# Mutating a minibinder against presqualene diphosphate synthase HpnD

The target is presqualene diphosphate synthase HpnD from Rhodospirillales.

Target sequence: MTDRMDDDAAFVAAVTRAAGTSFYRGMTVLPARRRTAMYGIYAFCRAVDDIADEEAPLETKRAGLDIWRQRIDRLSEGGDDPVTRVLRDASLRYALRQADFHAVIDGMAMDAGAPIIAPDAAFLDLYCDRVASAVGRLAIRVFGEVSPDGDLVAYHLGRALQLTNILRDVGEDAARGRIYLPREALVAAAVPLDPALIVASPGLPHAMGRIGTEASGHYAEAEAAMARCAPGAVRPARMMGAAYRPLLEGMRRRGFRDPTRRPRLPAWRKALLAAQLLMFTDRRA

Starting binder sequence: SDKEKAQRQYVRAVMKVLAKVYDANGVDSRPVVKYFKENADDPEFAQGGAGFVFFAELIKGSGFFARLVDEGYKEVDKEDADNS

Folding the sequences together gives this model.
Amino acid sequence: MTDRMDDDAAFVAAVTRAAGTSFYRGMTVLPARRRTAMYGIYAFCRAVDDIADEEAPLETKRAGLDIWRQRIDRLSEGGDDPVTRVLRDASLRYALRQADFHAVIDGMAMDAGAPIIAPDAAFLDLYCDRVASAVGRLAIRVFGEVSPDGDLVAYHLGRALQLTNILRDVGEDAARGRIYLPREALVAAAVPLDPALIVASPGLPHAMGRIGTEASGHYAEAEAAMARCAPGAVRPARMMGAAYRPLLEGMRRRGFRDPTRRPRLPAWRKALLAAQLLMFTDRRA
Amino acid sequence: SDKEKAQRQYVRAVMKVLAKVYDANGVDSRPVVKYFKENADDPEFAQGGAGFVFFAELIKGSGFFARLVDEGYKEVDKEDADNS
């Protein structure tokens, strides 16, 4: 019994190492059972994302995603392969919900077809839930927070993170023929719903500002929910919020002008950061 | 130990990512750097950082952070090789 689980753990670790070296390394700090669950979730997410992103007819992508829906539906019956056996064990151990796995699949499916262009706000909210908040619900349970407040952390933080990504990526998304900003905000700001025209639109900063305010609200609600959770269990979420909030604050301070700009360090800041990190490395080394 | 070394490498990599993002956005990085230094030897802190890598790799649209994590590890490996 445990020997098969040890073989399955080795399998998902090897798949993860081959596909995502930094993810593999990052999870080595976890206890073995938590680490194996994370590798299984990684393998799942990569598999469904790869299917959705491949250059194939839409029906082929849908069929591949449907196979995964059936595999998730049958988790309670046991797994047919190392990945699904790991996912079943993780689901029992950490109270993972099949609905969250299905949400991830459904979110990838939303990107598999015609490019998303100026969706209504309800569609965008569902998209953010599926591609970000659902992933967060899986992760936070593996880290030990199974309470309703943990679900609120994932609900708000996932939306906050995804809205921040959408704001950061307006230019790149437009270059790929996509607009993830909601129709209601674009129309209210007189922004054309055309990827070729959006970056130059005078109304774009105003539309982005409304979404930035929504994202800020979600960060605040996530923080409040985290304060009601076990500190250790929500530390991953807190760190992710700490990484993302400066991006949003930077964009807001610039008034959402120059939406193609990416974060970068001024030369003097690079020098200071290098010195600080060298002092840290020397003390630890 | 190898686990302690991996833990310290992980904390250093994540700290580099956060400091770079803060500085690039005009936010004072000194408090986040101090926080990481003060907690660098706490195994539970390192496990929290594992979750950051999880989110960076798996939340759709987070490829920017995933690349920063990769760069952070490369910098850590170079520093360790230079100090060997």
């Amino acid at each position: 019994m445990t020997d098969r689980m040890d073989d399955d753990a080795a399998f998902v670790a090897a798949v993860t190492r081959a596909a995502g070296t930094s993810f593999y390394r990052g999870m080595t700090v976890l206890p073995a059972r938590r680490r194996t669950a994370m590798y299984g979730i990684y393998a799942f997410c990569r598999a469904v994302d790869d299917i959705a992103d491949e250059e194939a007819p839409l029906e082929t992508k849908r069929a591949g995603l449907d196979i995964w829906r059936q595999r998730i539906d049958r988790l309670s019956e046991g797994g047919d392969d190392p990945v699904t056996r790991v996912l079943r064990d993780a689901s029992l151990r950490y109270a993972l919900r099949q609905a969250d796995f299905h949400a991830v699949i459904d979110g990838m499916a939303m990107d598999a077809g015609a490019p998303i262009i100026a969706p209504d706000a309800a569609f965008l909210d569902l998209y953010c839930d599926r591609v970000a908040s659902a992933v967060g619900r899986l992760a936070i349970r593996v880290f030990g927070e199974v309470s309703p407040d943990g679900d609120l952390v994932a609900y708000h933080l996932g939306r906050a993170l995804q809205l921040t990504n959408i704001l950061r990526d307006v230019g790149e998304d437009a270059a790929r023929g996509r607009i993830y900003l909601p129709r209601e905000a674009l129309v209210a700001a007189a922004v054309p719903l055309d990827p070729a025209l959006i970056v130059a639109s005078p109304g774009l900063p105003h539309a982005m500002g409304r979404i930035g305010t929504e994202a800020s609200g979600h960060y605040a609600e996530a923080e409040a929910a985290m304060a009601r959770c076990a500190p250790g269990a929500v530390r991953p979420a807190r760190m992710m919020g700490a990484a993302y909030r400066p991006l949003l604050e930077g964009m807001r301070r610039r008034g959402f002008r120059d939406p193609t700009r990416r974060p970068r360090l001024p030369a003097w800041r690079k020098a200071l950061l290098a010195a600080q990190l060298l002092m840290f490395t020397d003390r630890r080394a | 130990s190898d686990k302690e070394k991996a833990q310290r490498q992980y904390v250093r990599a994540v700290m580099k990512v956060l400091a770079k993002v803060y500085d690039a956005n005009g936010v004072d990085s000194r408090p986040v750097v101090k926080y990481f230094k003060e907690n660098a030897d706490d195994p539970e802190f390192a496990q929290g950082g594992a979750g950051f890598v999880f989110f960076a790799e798996l939340i759709k649209g987070s490829g920017f952070f995933a690349r920063l994590v990769d760069e952070g590890y490369k910098e850590v490996d170079k520093e360790d090789a230079d100090n060997s």

All structures and outcomes here are computed, and none has been measured in an experiment.

1. Q: Would Gly26Arg/Gly49Met make the starting design, our first template, a worse binder or a better one? A: Neither, the prediction says, so the template stays. The binder's loop residue Arg26 reaches target Pro263 and makes a backbone hydrogen bond to Arg253, while binder Met49 in helix 3 rests against target Met239. The binder also shifts and loses its Gln9 hydrogen bond to target Arg25, so gains and losses may cancel.

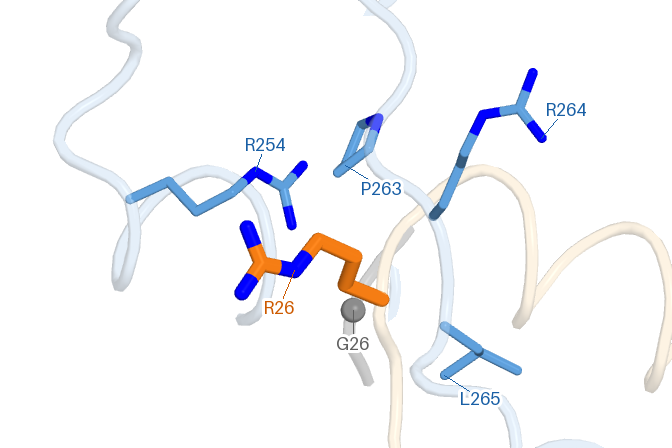
Gly26Arg, with the old binder overlaid on the new pose, the old residue gray, the new orange, and target Arg254, Pro263, Arg264 and Leu265 blue. The close-ups each come from a single predicted structure, whose polar contacts are dashed; the description keeps to bonds found in a majority of the models.

2. Q: Is Glu57His affinity-enhancing, affinity-reducing or affinity-neutral? A: It is predicted to enhance affinity, and this variant becomes the template. In binder helix 3, both side chains lie against target Phe23, but histidine adds a hydrogen bond to target Ser22, which plausibly explains the gain.

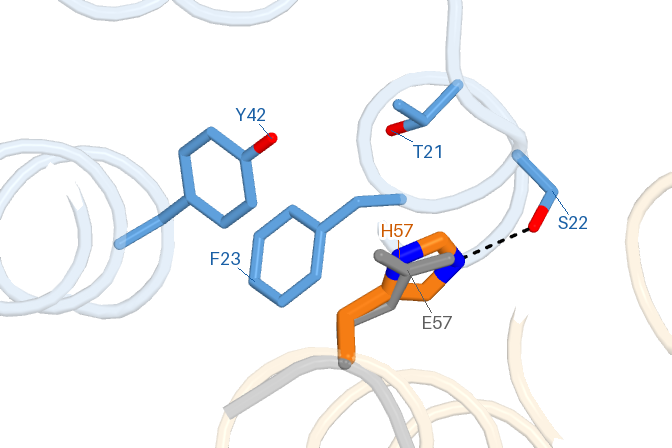
Glu57His beside target Thr21, Ser22, Phe23 and Tyr42.

3. Q: Is Ala46Ile likely to hurt the interaction? A: No, the modelled interaction stays about the same, and the template keeps alanine. Either residue in binder helix 3 touches target Val29, and the larger one finds no additional partner.

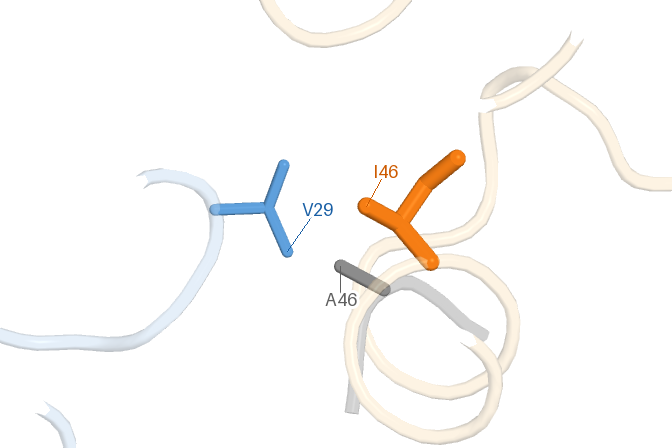
Ala46Ile beside target Val29.

4. Q: Does the Gln47Ala variant gain or lose affinity? A: It loses predicted affinity and is set aside. Binder Gln47 in helix 3 hydrogen-bonds to target Arg34 and the backbone of Phe143 and Gly232. Alanine has neither the reach nor the amide for those bonds, and only grazes this patch.

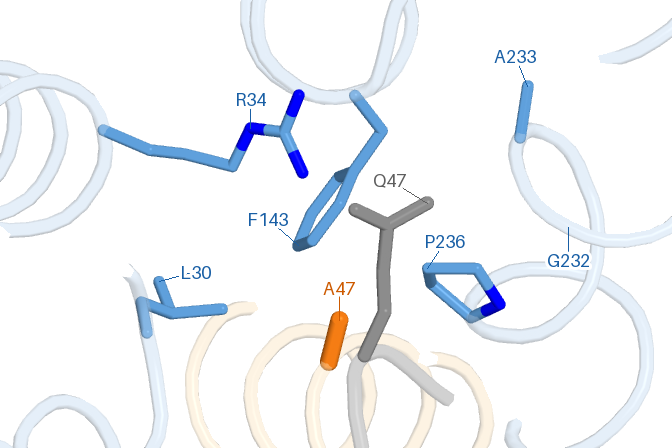
Gln47Ala among target Leu30, Arg34, Phe143, Gly232 and Pro236.

5. Q: Hypothetically, would Asp70Glu make binding worse or better? A: Computed binding is about the same, so Asp70 stays. This acid in binder helix 4 already hydrogen-bonds to target Ser22. The longer glutamate also reaches that serine's backbone, apparently to little benefit.

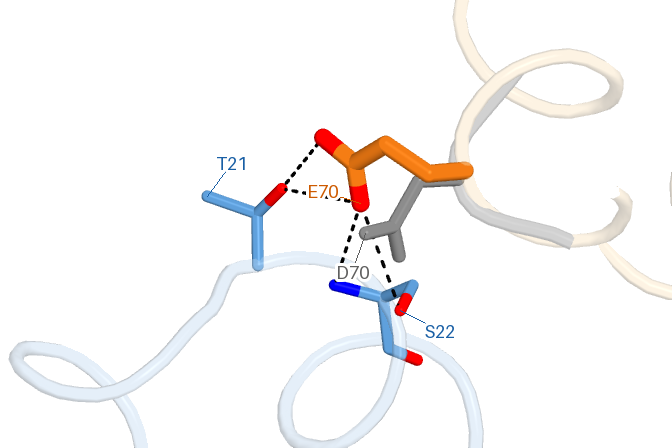
Asp70Glu beside target Thr21 and Ser22.

6. Q: Does His57Glu/Phe65Leu count as enhancing, reducing or neutral for affinity? A: Enhancing, by prediction, and both mutations enter the template. Binder position 57 gives up its bond to target Ser22. In binder helix 4, Leu65 keeps target Ala243 and Tyr244 as neighbours but trades Leu247 for Met240. This variant differs from the start only by Leu65, so leucine accounts for the gain over that design, perhaps because a branched side chain fits here better than a ring.

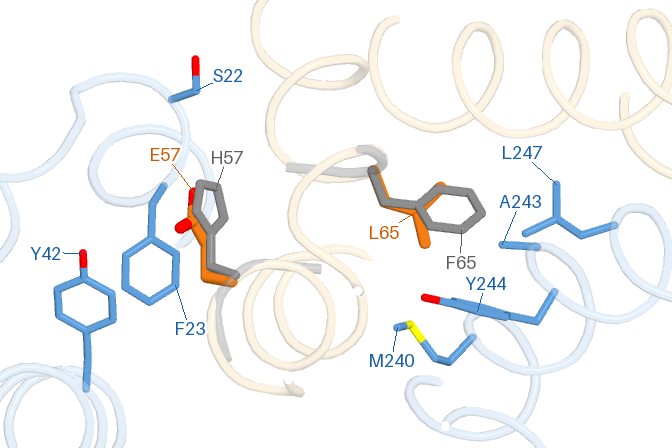
His57Glu/Phe65Leu with target Ser22, Phe23, Met240, Ala243, Tyr244 and Leu247.

7. Q: Should we expect Ser62Asn to hurt the interaction? A: Yes, predicted binding is far worse, and Ser62 is retained. This binder loop serine hydrogen-bonds to target Tyr244. Asparagine keeps that bond and adds another to target Asn165, so the contacts do not explain the drop.

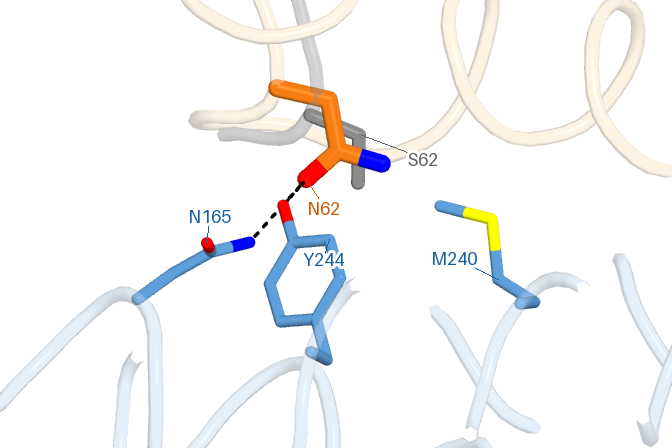
Ser62Asn near target Asn165, Met240 and Tyr244.

8. Q: Is affinity gained or lost with Lys60Gly? A: Much of the predicted affinity is lost, so lysine stays. From the binder's loop, Lys60 forms salt bridges with target Asp49 and Asp111 and lies along Met108 and Val131. Glycine offers only a backbone hydrogen bond to target Arg168, and nearby contacts rearrange. Losing the charge pairing and loosening the loop may both matter.

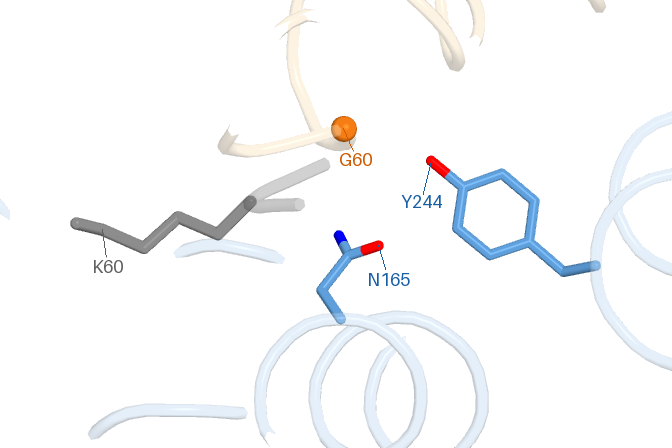
Lys60Gly near target Asn165 and Tyr244, with the old binder overlaid on the new pose.

9. Q: Would Asp23Asn/Leu65Phe leave this binder worse off or better? A: Worse, in the prediction, and neither mutation is kept. In binder helix 1, Asn23 only brushes the target, where aspartate has no lasting contact. Binder Phe65 swaps target Met240 back for Leu247, and its neighbour Phe64 loses target Tyr244 and Leu247. This fits a preference for Leu65, although Asn23 may contribute.

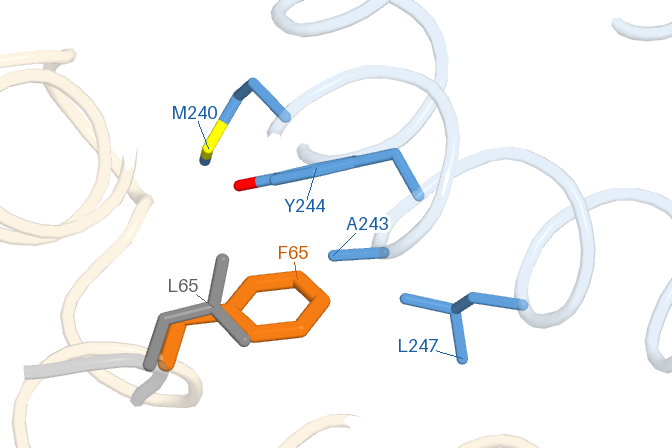
Leu65Phe among target Met240, Ala243, Tyr244 and Leu247.

10. Q: How would you categorise Gly49Ala: enhancing, reducing or neutral? A: It enhances computed affinity and joins the template. Glycine in binder helix 3 hardly reaches target Met239, whereas alanine's methyl group settles against it. Alanine also favors helices, which may help. Touching Met239 is no guarantee, since Met49 does so in the neutral first variant.

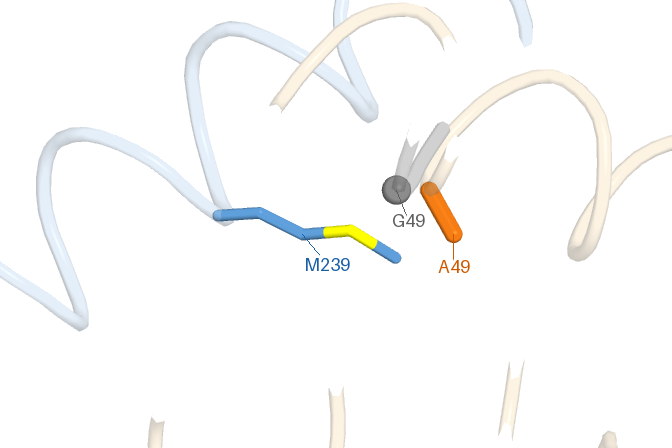
Gly49Ala beside target Met239.

11. Q: Is Asn25Gly likely to harm binding? A: No, predicted binding hardly moves, and the template is unchanged. Binder Asn25 in helix 1 touches target Pro246 and Leu247 and makes a backbone hydrogen bond to Arg253. Glycine loses all of this, so these contacts seem dispensable or are offset by changes elsewhere.

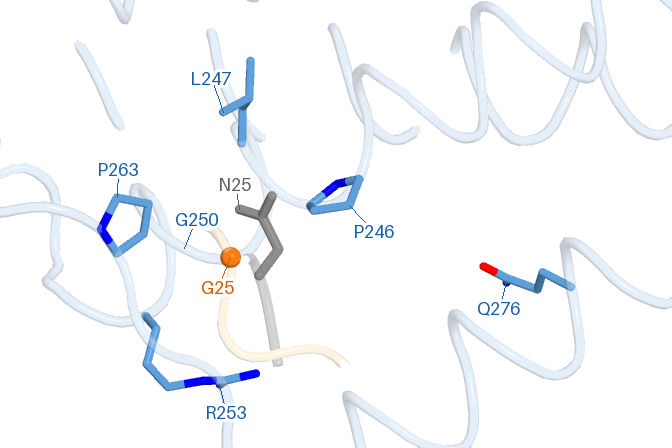
Asn25Gly near target Pro246, Leu247, Gly250 and Arg253.

12. Q: Does the Phe64Asp variant gain affinity or lose it? A: Modelled affinity falls sharply, and Phe64 remains. Its ring in binder helix 4 sits against target Tyr244 and Leu247, while aspartate holds no stable contact and the binder shifts position. A short, charged side chain is probably a poor match for this hydrophobic surface.

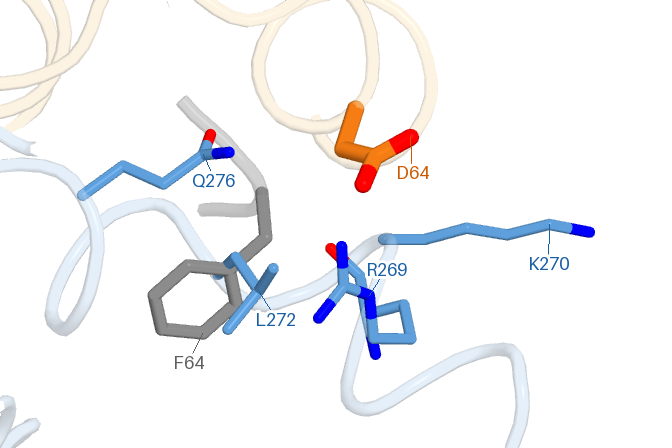
Phe64Asp with target Arg269, Lys270, Leu272 and Gln276, the old binder overlaid on the new pose.

13. Q: In principle, would Ala56Met make binding worse or better? A: Worse, as computed, so alanine is kept. Both residues in binder helix 3 only skim target Met240, but with methionine present, binder Leu65 loses its own contact with Met240. The extra bulk may disturb neighbouring packing.

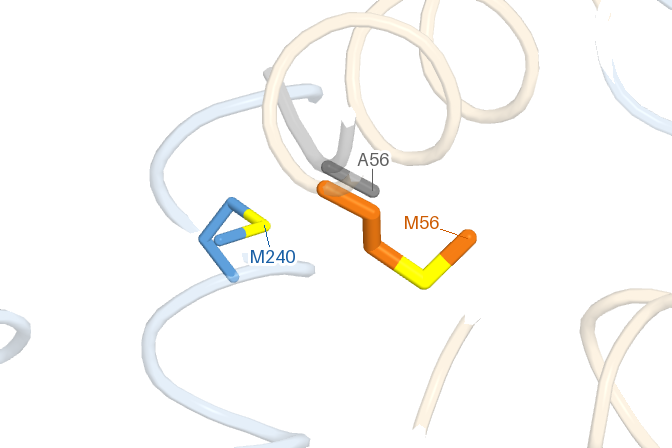
Ala56Met beside target Met240.

14. Q: Which category fits Tyr10Val: affinity-enhancing, affinity-reducing or affinity-neutral? A: The prediction is affinity-enhancing, and Val10 is carried forward. In binder helix 1, tyrosine lies against target Gly26, whereas valine meets target Val29. Binder Phe54 also trades target Leu30 for Ile41 and Ala139, so the smaller residue may let helix 3 seat differently.

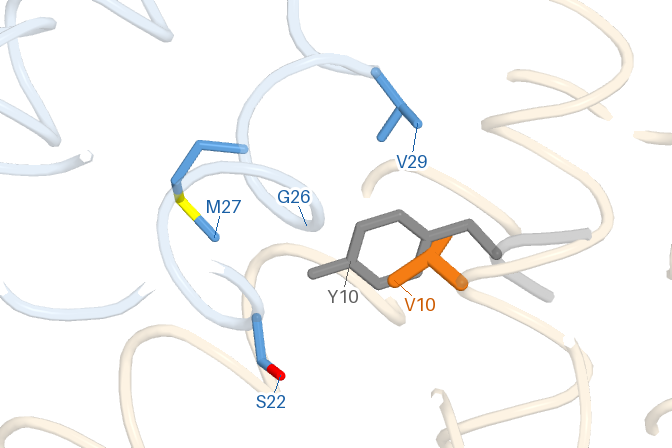
Tyr10Val near target Ser22, Gly26, Met27 and Val29.

15. Q: Could you say whether Glu79Ser is likely to hurt the interaction? A: No, the interaction is expected to stay much the same, and the mutation is not kept. Neither side chain at this position in binder helix 4 engages the target consistently.

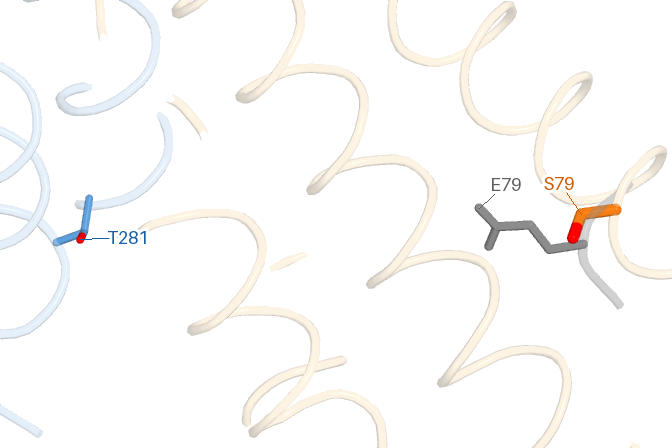
Glu79Ser with target Thr281.

16. Q: Does Gln9Lys/Val10Leu bring a gain or a loss of affinity? A: Neither; predicted affinity is about level, and the template stands. In binder helix 1, Lys9 replaces a hydrogen bond to target Arg25 with a nearby like charge, while binder Leu10 touches both target Gly26 and Val29. Added packing may offset repulsion, but the pair does not separate these effects.

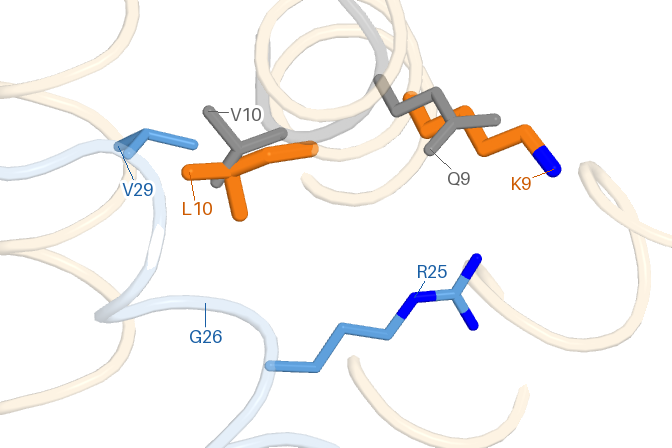
Gln9Lys/Val10Leu beside target Arg25, Gly26 and Val29.

The best design overall is variant 14, which carries Tyr10Val/Gly49Ala/Phe65Leu. It is predicted to bind far better than the start, and its interface is modelled with confidence.

Final binder sequence: SDKEKAQRQVVRAVMKVLAKVYDANGVDSRPVVKYFKENADDPEFAQGAAGFVFFAELIKGSGFLARLVDEGYKEVDKEDADNS

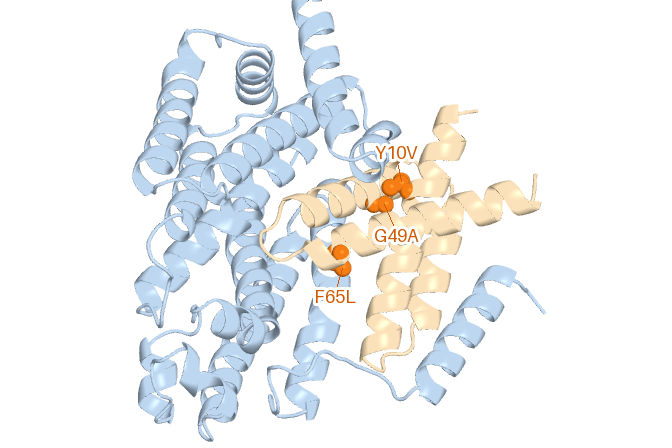
The whole final complex, with the target pale blue, the binder pale orange, and the Tyr10Val/Gly49Ala/Phe65Leu side chains as orange spheres.

For this target, the predictions favor a hydrophobic interface with well-placed polar anchors. The binder's Phe52, Val53, Phe54, Phe55 and Leu58 in helix 3 supply much of the packing, though no variant tests them. The most sensitive positions tested lie just beyond, where the binder does best with lysine at 60 for target Asp111, serine at 62 for target Tyr244, and phenylalanine at 64 against target Tyr244 and Leu247. Binder position 47 favors a glutamine that can hydrogen-bond to target Arg34.

Around these anchors, modest aliphatic side chains fare well: binder Val10 on target Val29, binder Ala49 on target Met239, and binder Leu65 on target Met240, Ala243 and Tyr244. The predictions argue against removing the binder's side chain at 60, trimming 47 to alanine, placing an acid at 64, or using bulkier residues such as methionine at 56, asparagine at 62 and phenylalanine at 65. Extra contacts alone are an unreliable guide to better predicted binding.